Q: The target is coenzyme PQQ synthesis protein D (PqqD) from Kytococcus: MPTIARAENVAYVDREDEVVVALLPSGPLRILQGPAVVVWDLVGEGALERDELIAQVLASYGEYPPEAPAQLSEAIDLLLAEGFLTA

The starting binder is a nanobody: QVQLVESGGGMVQPGGSLRLSCAASGFLSFFHSSSWVRRAPGKGPEWVSYISFRRGRTDYADSVKGRFTISRDNAKNTLYLQMNSLKPEDTALYYCARNAGFFSERREYIWGQGTQVTVSS

Backbone model:
């Protein structure tokens, strides 16, 4: 049951509807938007299991399209693969 | 990729009402911060309204405040613009717009093809 957290070596700038993230010392710079920002906000308050993280992101929308849970799982995998999140 | 389709335009007399819809579909297309933009004949684009998902804020151009209301239905992945007390100067092609990306190197916006609103006597 791995938990998901923000990676330690990430610089970030928090703006109104986005977060700009960069891996230190040599990783890429990315702009997080939409549900990626909610993921970033939630794991910043403490590490969460994948299913709990997905559930909390979806709860912030209230209602959502039926494909959203699977798409969120893919989005979390992208953030993990890029090194912005750790498990 | 995300696709946006506007609808609900038409012809209406001054003082009338219309409700525009913007339906989103595609990968990671569920709703987040979005805008309505309009283009009147012979003019460039004019921002009309904005809704923030993260901050829960709505904003309007001064010319439409009190008459237009932006809203959303997350279950239907649809953005709305309720337009009341319409004036001839509201005649324009109305577009919805939003960020193209979830996770990207730069900001890119996507737009629908627009829906025509015509206000005339």

How does it sit on the target?

A: All structures and binding effects here are predicted by computation, not measured in a laboratory. With each chain numbered sequentially, the binder's CDR1 lies against a largely nonpolar patch around target Tyr61, Pro65 and Ala68. In CDR2, binder Arg54 forms salt bridges with target Asp14 and Asp41. CDR3 pairs its backbone with that of target Ile31 and Gln33, while binder Phe102 and Phe103 rest against neighbouring helices.

Q: Would Phe31Met, in CDR1, strengthen the binder's grip?

A: No, predicted binding stays roughly where it was. The phenylalanine only grazes target Tyr61, whereas flexible methionine settles against Pro35, Val38, Tyr61 and Leu72. Binder Glu105 loses its salt bridge to target Arg30, perhaps offsetting that gain. The starting design remains the incumbent, the best so far, on which the next step builds.

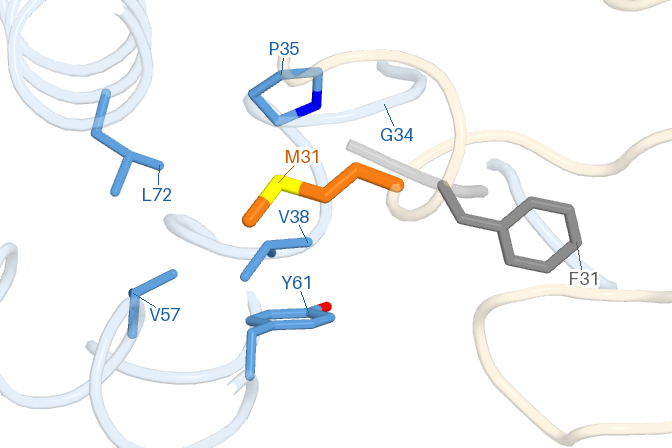
Phe31Met near target Pro35, Val38 and Tyr61, with the old binder laid onto the new pose (old side chain gray, new orange, target residues blue). Each close-up shows one of several predicted models, with close polar atoms joined by dashes; the text counts only contacts that most of the models share.

Q: Would you expect Phe102Thr, in CDR3, to destabilise the complex?

A: No, predicted stability stays about the same, so the incumbent stands. Threonine lets go of target Ala36 but retains Pro35, Ala75 and the backbone hydrogen bond to Gln33, suggesting that the ring is dispensable.

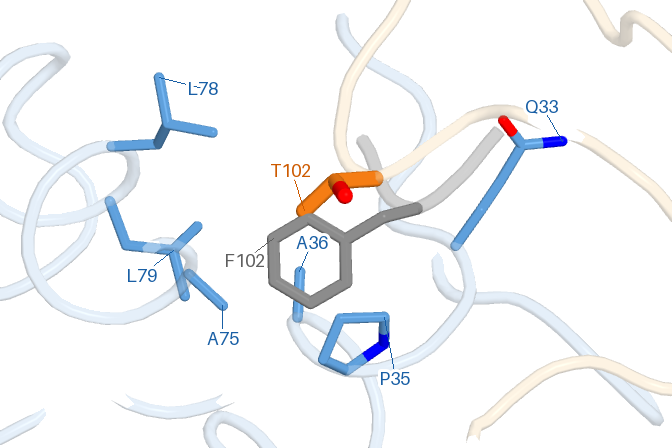
Phe102Thr beside target Gln33, Pro35, Ala36 and Ala75.

Q: True or false: with Phe103Ser next door, the binder no longer binds as well as the incumbent.

A: False; it is predicted to bind about as well, and the incumbent stays. Phenylalanine lies against target Arg30, Leu32, Leu79, Glu82 and Phe84. Serine touches Leu78 and hydrogen-bonds to Glu82, which may compensate for the lost packing.

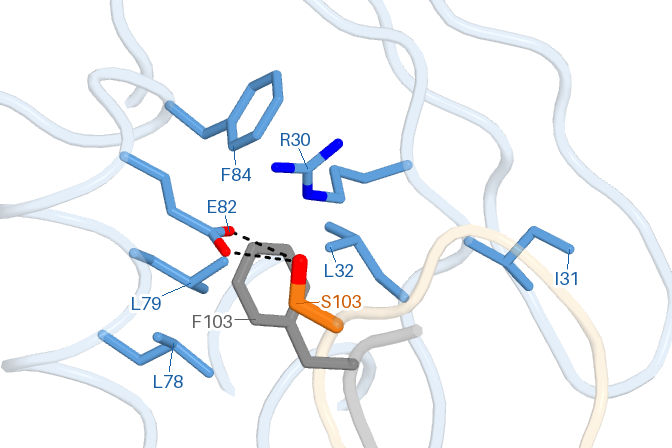
Phe103Ser among target Leu32, Leu78, Glu82 and Phe84.

Q: How would binding shift if CDR3 took on Gly101Gln?

A: It is not expected to shift, so glycine stays. Either residue merely brushes target Gln33, and the added amide finds no steady partner.

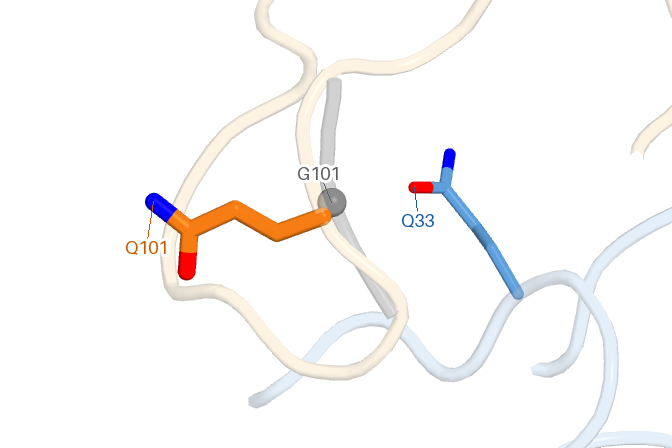
Gly101Gln beside target Gln33.

Q: Is the binder worse than the incumbent after Phe53Leu + Arg54Gly in CDR2?

A: Yes, it is predicted to bind worse, and the pair is dropped. The variant cannot be placed reliably. In the incumbent, Phe53 meets target Val38 and Tyr61, while Arg54 bridges to target Asp14 and Asp41 and bonds to the backbone of Arg15 and Glu16. Glycine cannot replace that charged side chain, a plausible cause, though this step does not separate the substitutions.

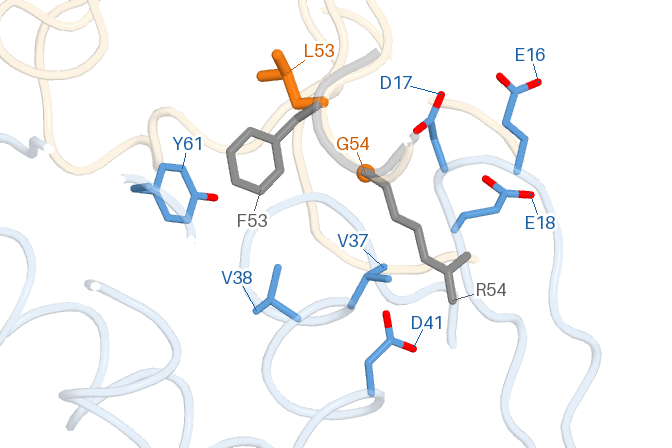
Phe53Leu + Arg54Gly laid onto the earlier pose, near target Glu16, Val38, Asp41 and Tyr61.

Q: Would you keep or drop Phe31His + Phe102Glu + Arg106Leu, spanning CDR1 and CDR3?

A: Drop it; predicted binding suffers, and no dependable pose emerges. Binder Phe31 and Arg106 hardly reach the target beforehand, but Phe102 sits against target Pro35, Ala36 and Ala75. A carboxylate may be costly on that nonpolar surface, although any of the substitutions could contribute.

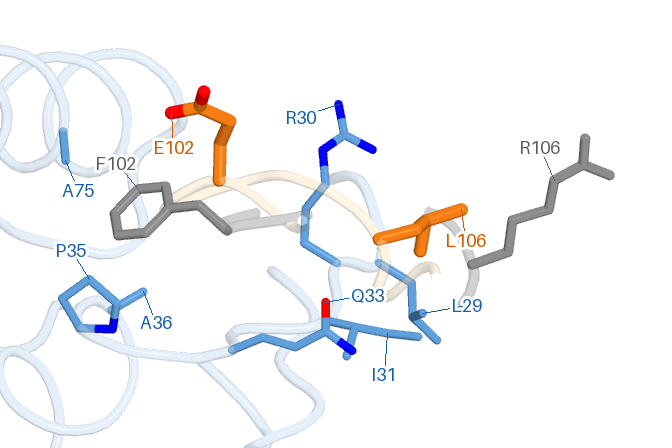
Phe102Glu + Arg106Leu laid onto the earlier pose, near target Ile31, Pro35, Ala36 and Ala75.

Q: Would Phe53Leu alone strengthen the grip?

A: Yes, it strengthens predicted binding, giving a new incumbent. Leucine keeps target Tyr61 and trades Val38 for Gly34. CDR1 gains packing against target Leu58 and Leu72, so the smaller side chain may let that loop settle, even though binder Arg55 loses its salt bridge to target Asp14. This also points to Arg54Gly as the harmful half of the earlier pair.

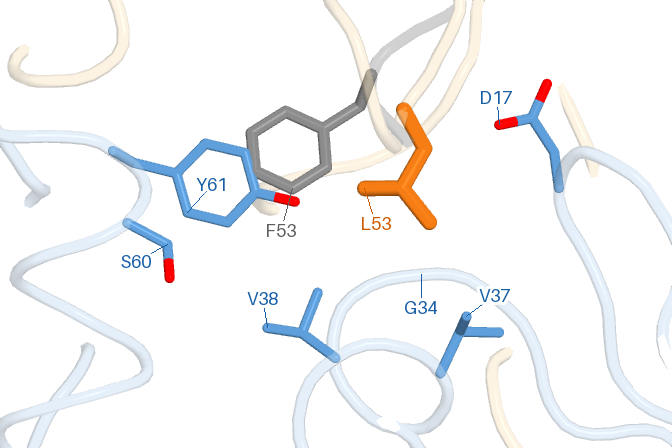
Phe53Leu near target Gly34, Val38 and Tyr61.

Q: Would you expect Phe30Ala + Arg107Pro, in CDR1 and CDR3, to destabilise the complex?

A: Yes, it is predicted to be greatly destabilised, so both are discarded. The new pose is uncertain. In the incumbent, Phe30 covers target Pro35, Pro65, Ala68, Gln71 and Leu72, and Arg107 pairs with target Glu18. Lost packing, lost charge or proline's constraint on the backbone could each be responsible.

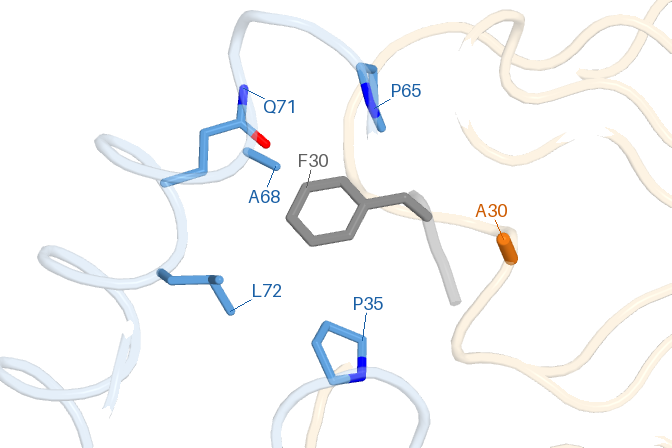
Phe30Ala laid onto the earlier pose, among target Pro35, Pro65, Ala68 and Leu72.

Q: True or false: with His32Trp + Phe102Val + Phe103Ile in those same loops, the binder falls behind the incumbent.

A: False; it is predicted to bind far better and becomes the incumbent. Tryptophan's broad ring adds target Gln33 to histidine's contacts with Gly34 and Pro35. Valine retains the backbone bond to Gln33 and picks up Pro35, while isoleucine exchanges target Phe84 for Leu78. Both branched residues favor an extended backbone, which may suit pairing with the target's strand, but no substitution can be credited alone.

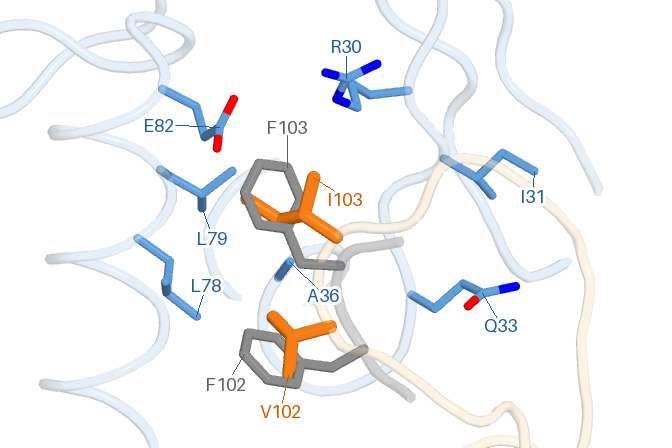
Phe102Val + Phe103Ile near target Arg30, Gln33, Leu78 and Leu79.

Q: How would binding shift with Gly101Ser + Ser104Thr in CDR3?

A: Predicted binding hardly moves, and neither is adopted. Binder position 101 still only skims target Gln33, and position 104 bonds to target Ile31 through its backbone, which serine and threonine supply alike.

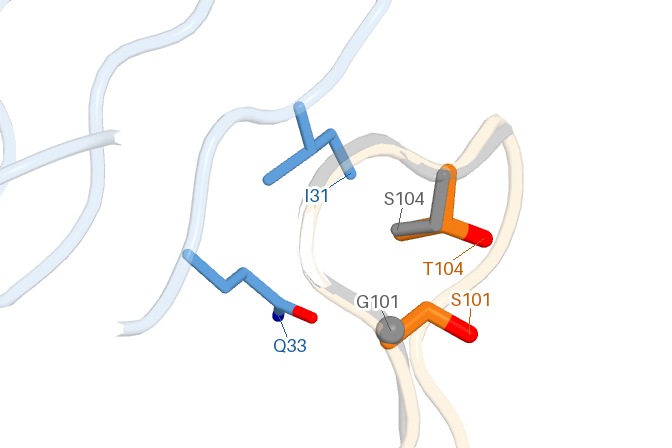
Gly101Ser + Ser104Thr beside target Ile31 and Gln33.

Q: Is it a worse binder after Leu28Asn + Phe30Val in CDR1?

A: Yes, modelled binding is worse, so the incumbent holds. Asparagine hydrogen-bonds to target Gln71 and keeps Pro65, but gives up leucine's packing against Glu67, Ala68 and Gln71. Valine loses phenylalanine's contact with target Tyr64. Together they probably cover this patch too thinly.

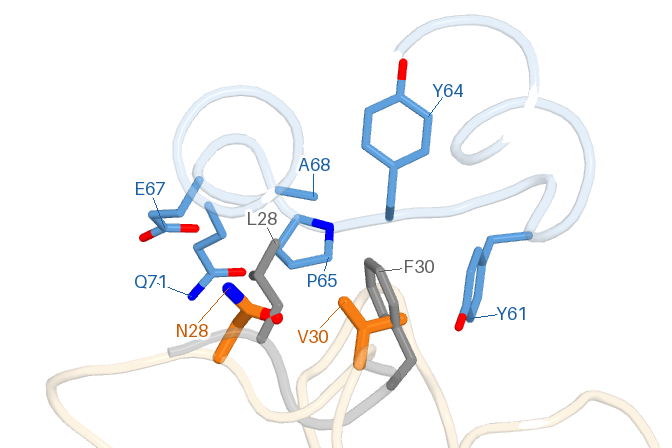
Leu28Asn + Phe30Val near target Tyr64, Pro65, Ala68 and Gln71.

Q: Would you keep the Phe30Ile variant or drop it?

A: Either way; predicted binding doesn't shift, so the incumbent is unchanged. Isoleucine holds target Tyr61 but releases Tyr64 and Pro65, suggesting that the ring's extra reach is worth little here.

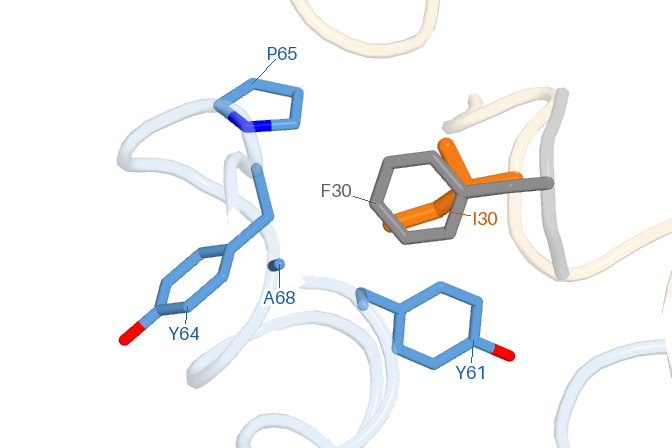
Phe30Ile beside target Tyr61, Tyr64 and Pro65.

Q: Would Leu28Phe + Ser104Thr tighten the binder's hold?

A: Yes, predicted binding strengthens, and both carry forward. Binder Phe28 leaves target Glu67 and reaches the aromatic Tyr61 and Tyr64, while binder Phe30 withdraws from Tyr64 and Pro65. Binder Gly26 gains a backbone hydrogen bond to target Gln71. Threonine simply preserves the bond to target Ile31, so the new ring is the likelier contributor, though this step does not isolate it.

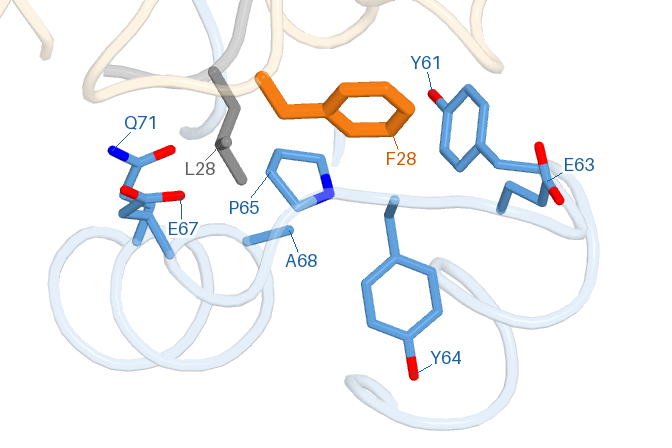
Leu28Phe among target Tyr61, Tyr64, Pro65, Ala68 and Gln71.

Q: Would you expect Phe30Ala by itself to destabilise this complex?

A: No, the complex is predicted to be stabilised, and this becomes the incumbent. Alanine still touches target Tyr61, the ring's only remaining partner, and binder Ile103 regains target Glu82. With binder Phe28 filling the patch, a second ring may just crowd it. The earlier loss with Phe30Ala involves both Arg107Pro and a more engaged Phe30, so either difference could explain the contrast.

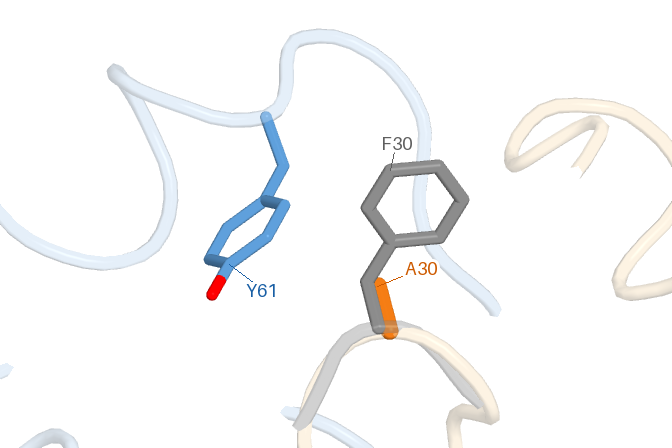
Phe30Ala beside target Tyr61.

Q: True or false: with Phe27Gln + Phe31Ile + Val102Thr, across CDR1 and CDR3, the binder no longer matches the incumbent.

A: True, it is predicted to bind far less well and is set aside, with no trustworthy pose. In the incumbent, Phe27 is peripheral, but Phe31 now nestles among target Pro35, Val57, Tyr61, Ala68 and Leu72. Since threonine is tolerated at binder position 102 in the starting design, losing the Phe31 ring is the leading suspect, though unproven.

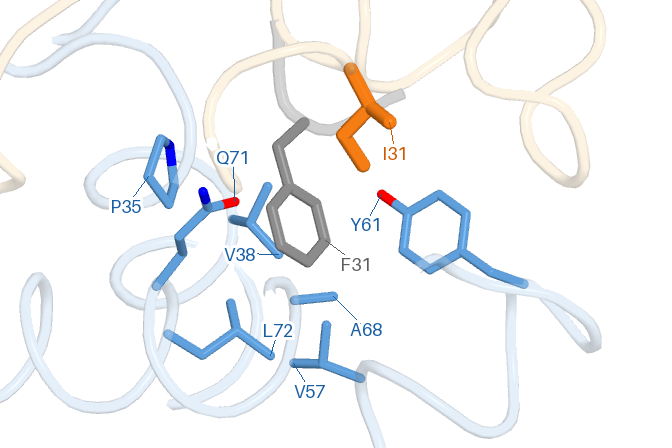
Phe31Ile laid onto the earlier pose, among target Pro35, Val57, Tyr61 and Leu72.

Q: How would binding shift if CDR2 took on Arg57Pro?

A: No real shift is predicted, so arginine stays. It leans on target Glu16 without its original salt bridge, and proline makes no lasting contact. This position apparently contributes little.

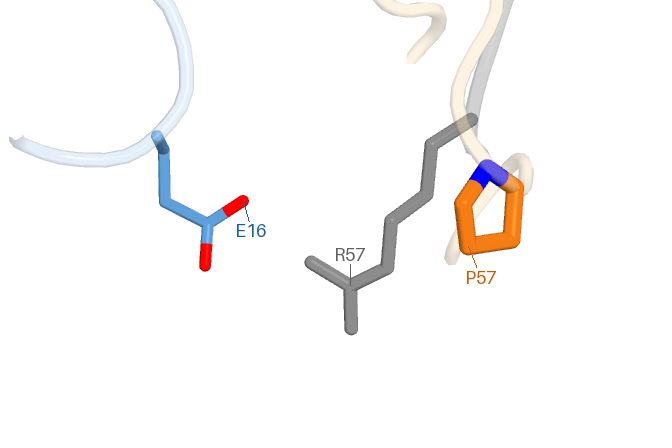
Arg57Pro near target Glu16.

Q: Is the binder worse than the incumbent after Phe28Thr?

A: Yes, it is computed to bind worse, so phenylalanine stays. Threonine keeps target Pro65 and Ala68 and adds a hydrogen bond to Gln71, but falls short of Tyr61 and Tyr64. The polar bond apparently cannot repay the lost aromatic packing.

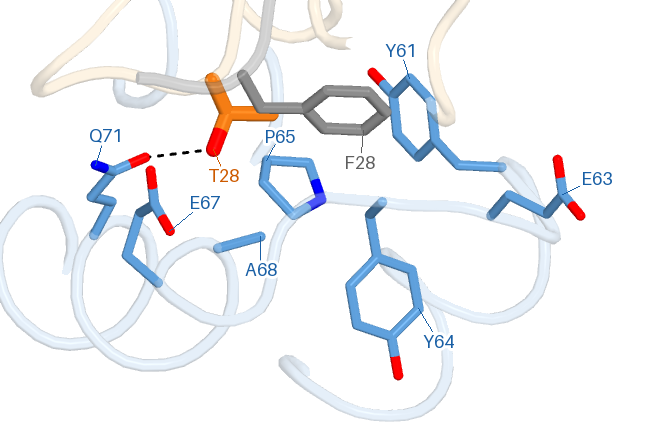
Phe28Thr near target Tyr61, Tyr64, Pro65 and Gln71.

Q: Would you keep or drop Ser33Pro in CDR1?

A: Either way; expected binding is about the same, and serine is retained. Proline still touches target Asp17 but lacks serine's hydrogen bond to it. A new bond from the backbone of binder Arg54 to that aspartate may compensate.

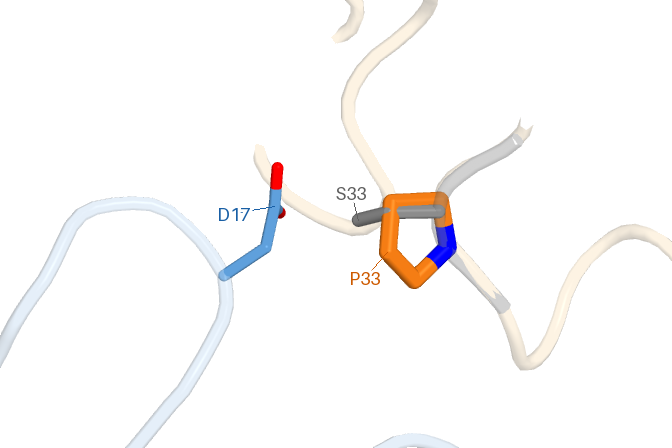
Ser33Pro beside target Asp17.

Q: Which design is best overall?

A: The incumbent, carrying Leu28Phe + Phe30Ala + His32Trp + Phe53Leu + Phe102Val + Phe103Ile + Ser104Thr. It is predicted to bind far better than the start, with a confidently modelled interface.

Its sequence is: QVQLVESGGGMVQPGGSLRLSCAASGFFSAFWSSSWVRRAPGKGPEWVSYISLRRGRTDYADSVKGRFTISRDNAKNTLYLQMNSLKPEDTALYYCARNAGVITERREYIWGQGTQVTVSS

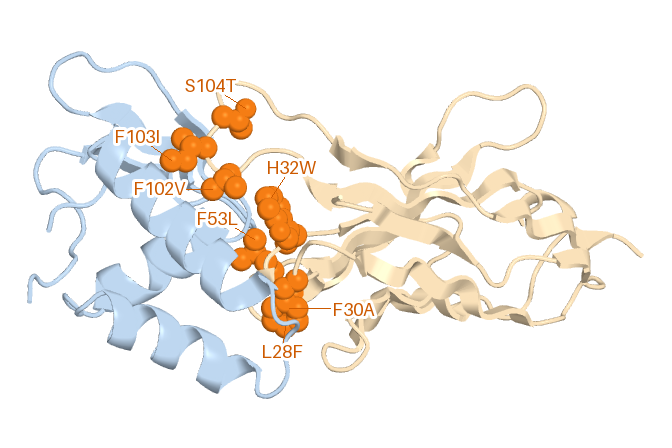
The final complex, with the target pale blue, the binder pale orange and side chains that differ from the start as orange spheres.

Q: What does this target want from a binder?

A: The predictions favor well-placed aromatic rings in CDR1: Phe28 against target Tyr61 and Tyr64, Phe31 among target Pro35, Val57 and Leu72, and Trp32 over target Gln33 to Pro35. Phe28 has the most direct support. Nearby, smaller side chains fare better, with leucine at binder position 53 and, once Phe28 is present, alanine at 30.

They also favor positive charge facing the acidic residues, chiefly binder Arg54 at target Asp14 and Asp41, and possibly binder Arg107 at target Glu18. In CDR3, they favor backbone pairing with target Ile31 and Gln33, for which branched residues at binder positions 102 to 104 serve well and rings seem unnecessary.

They argue against removing binder Arg54 or putting a small polar residue at 28. Less certainly, because those substitutions come in combinations, they disfavor a negative charge at 102, proline at 107 and losing the Phe31 ring once it is packed against the target.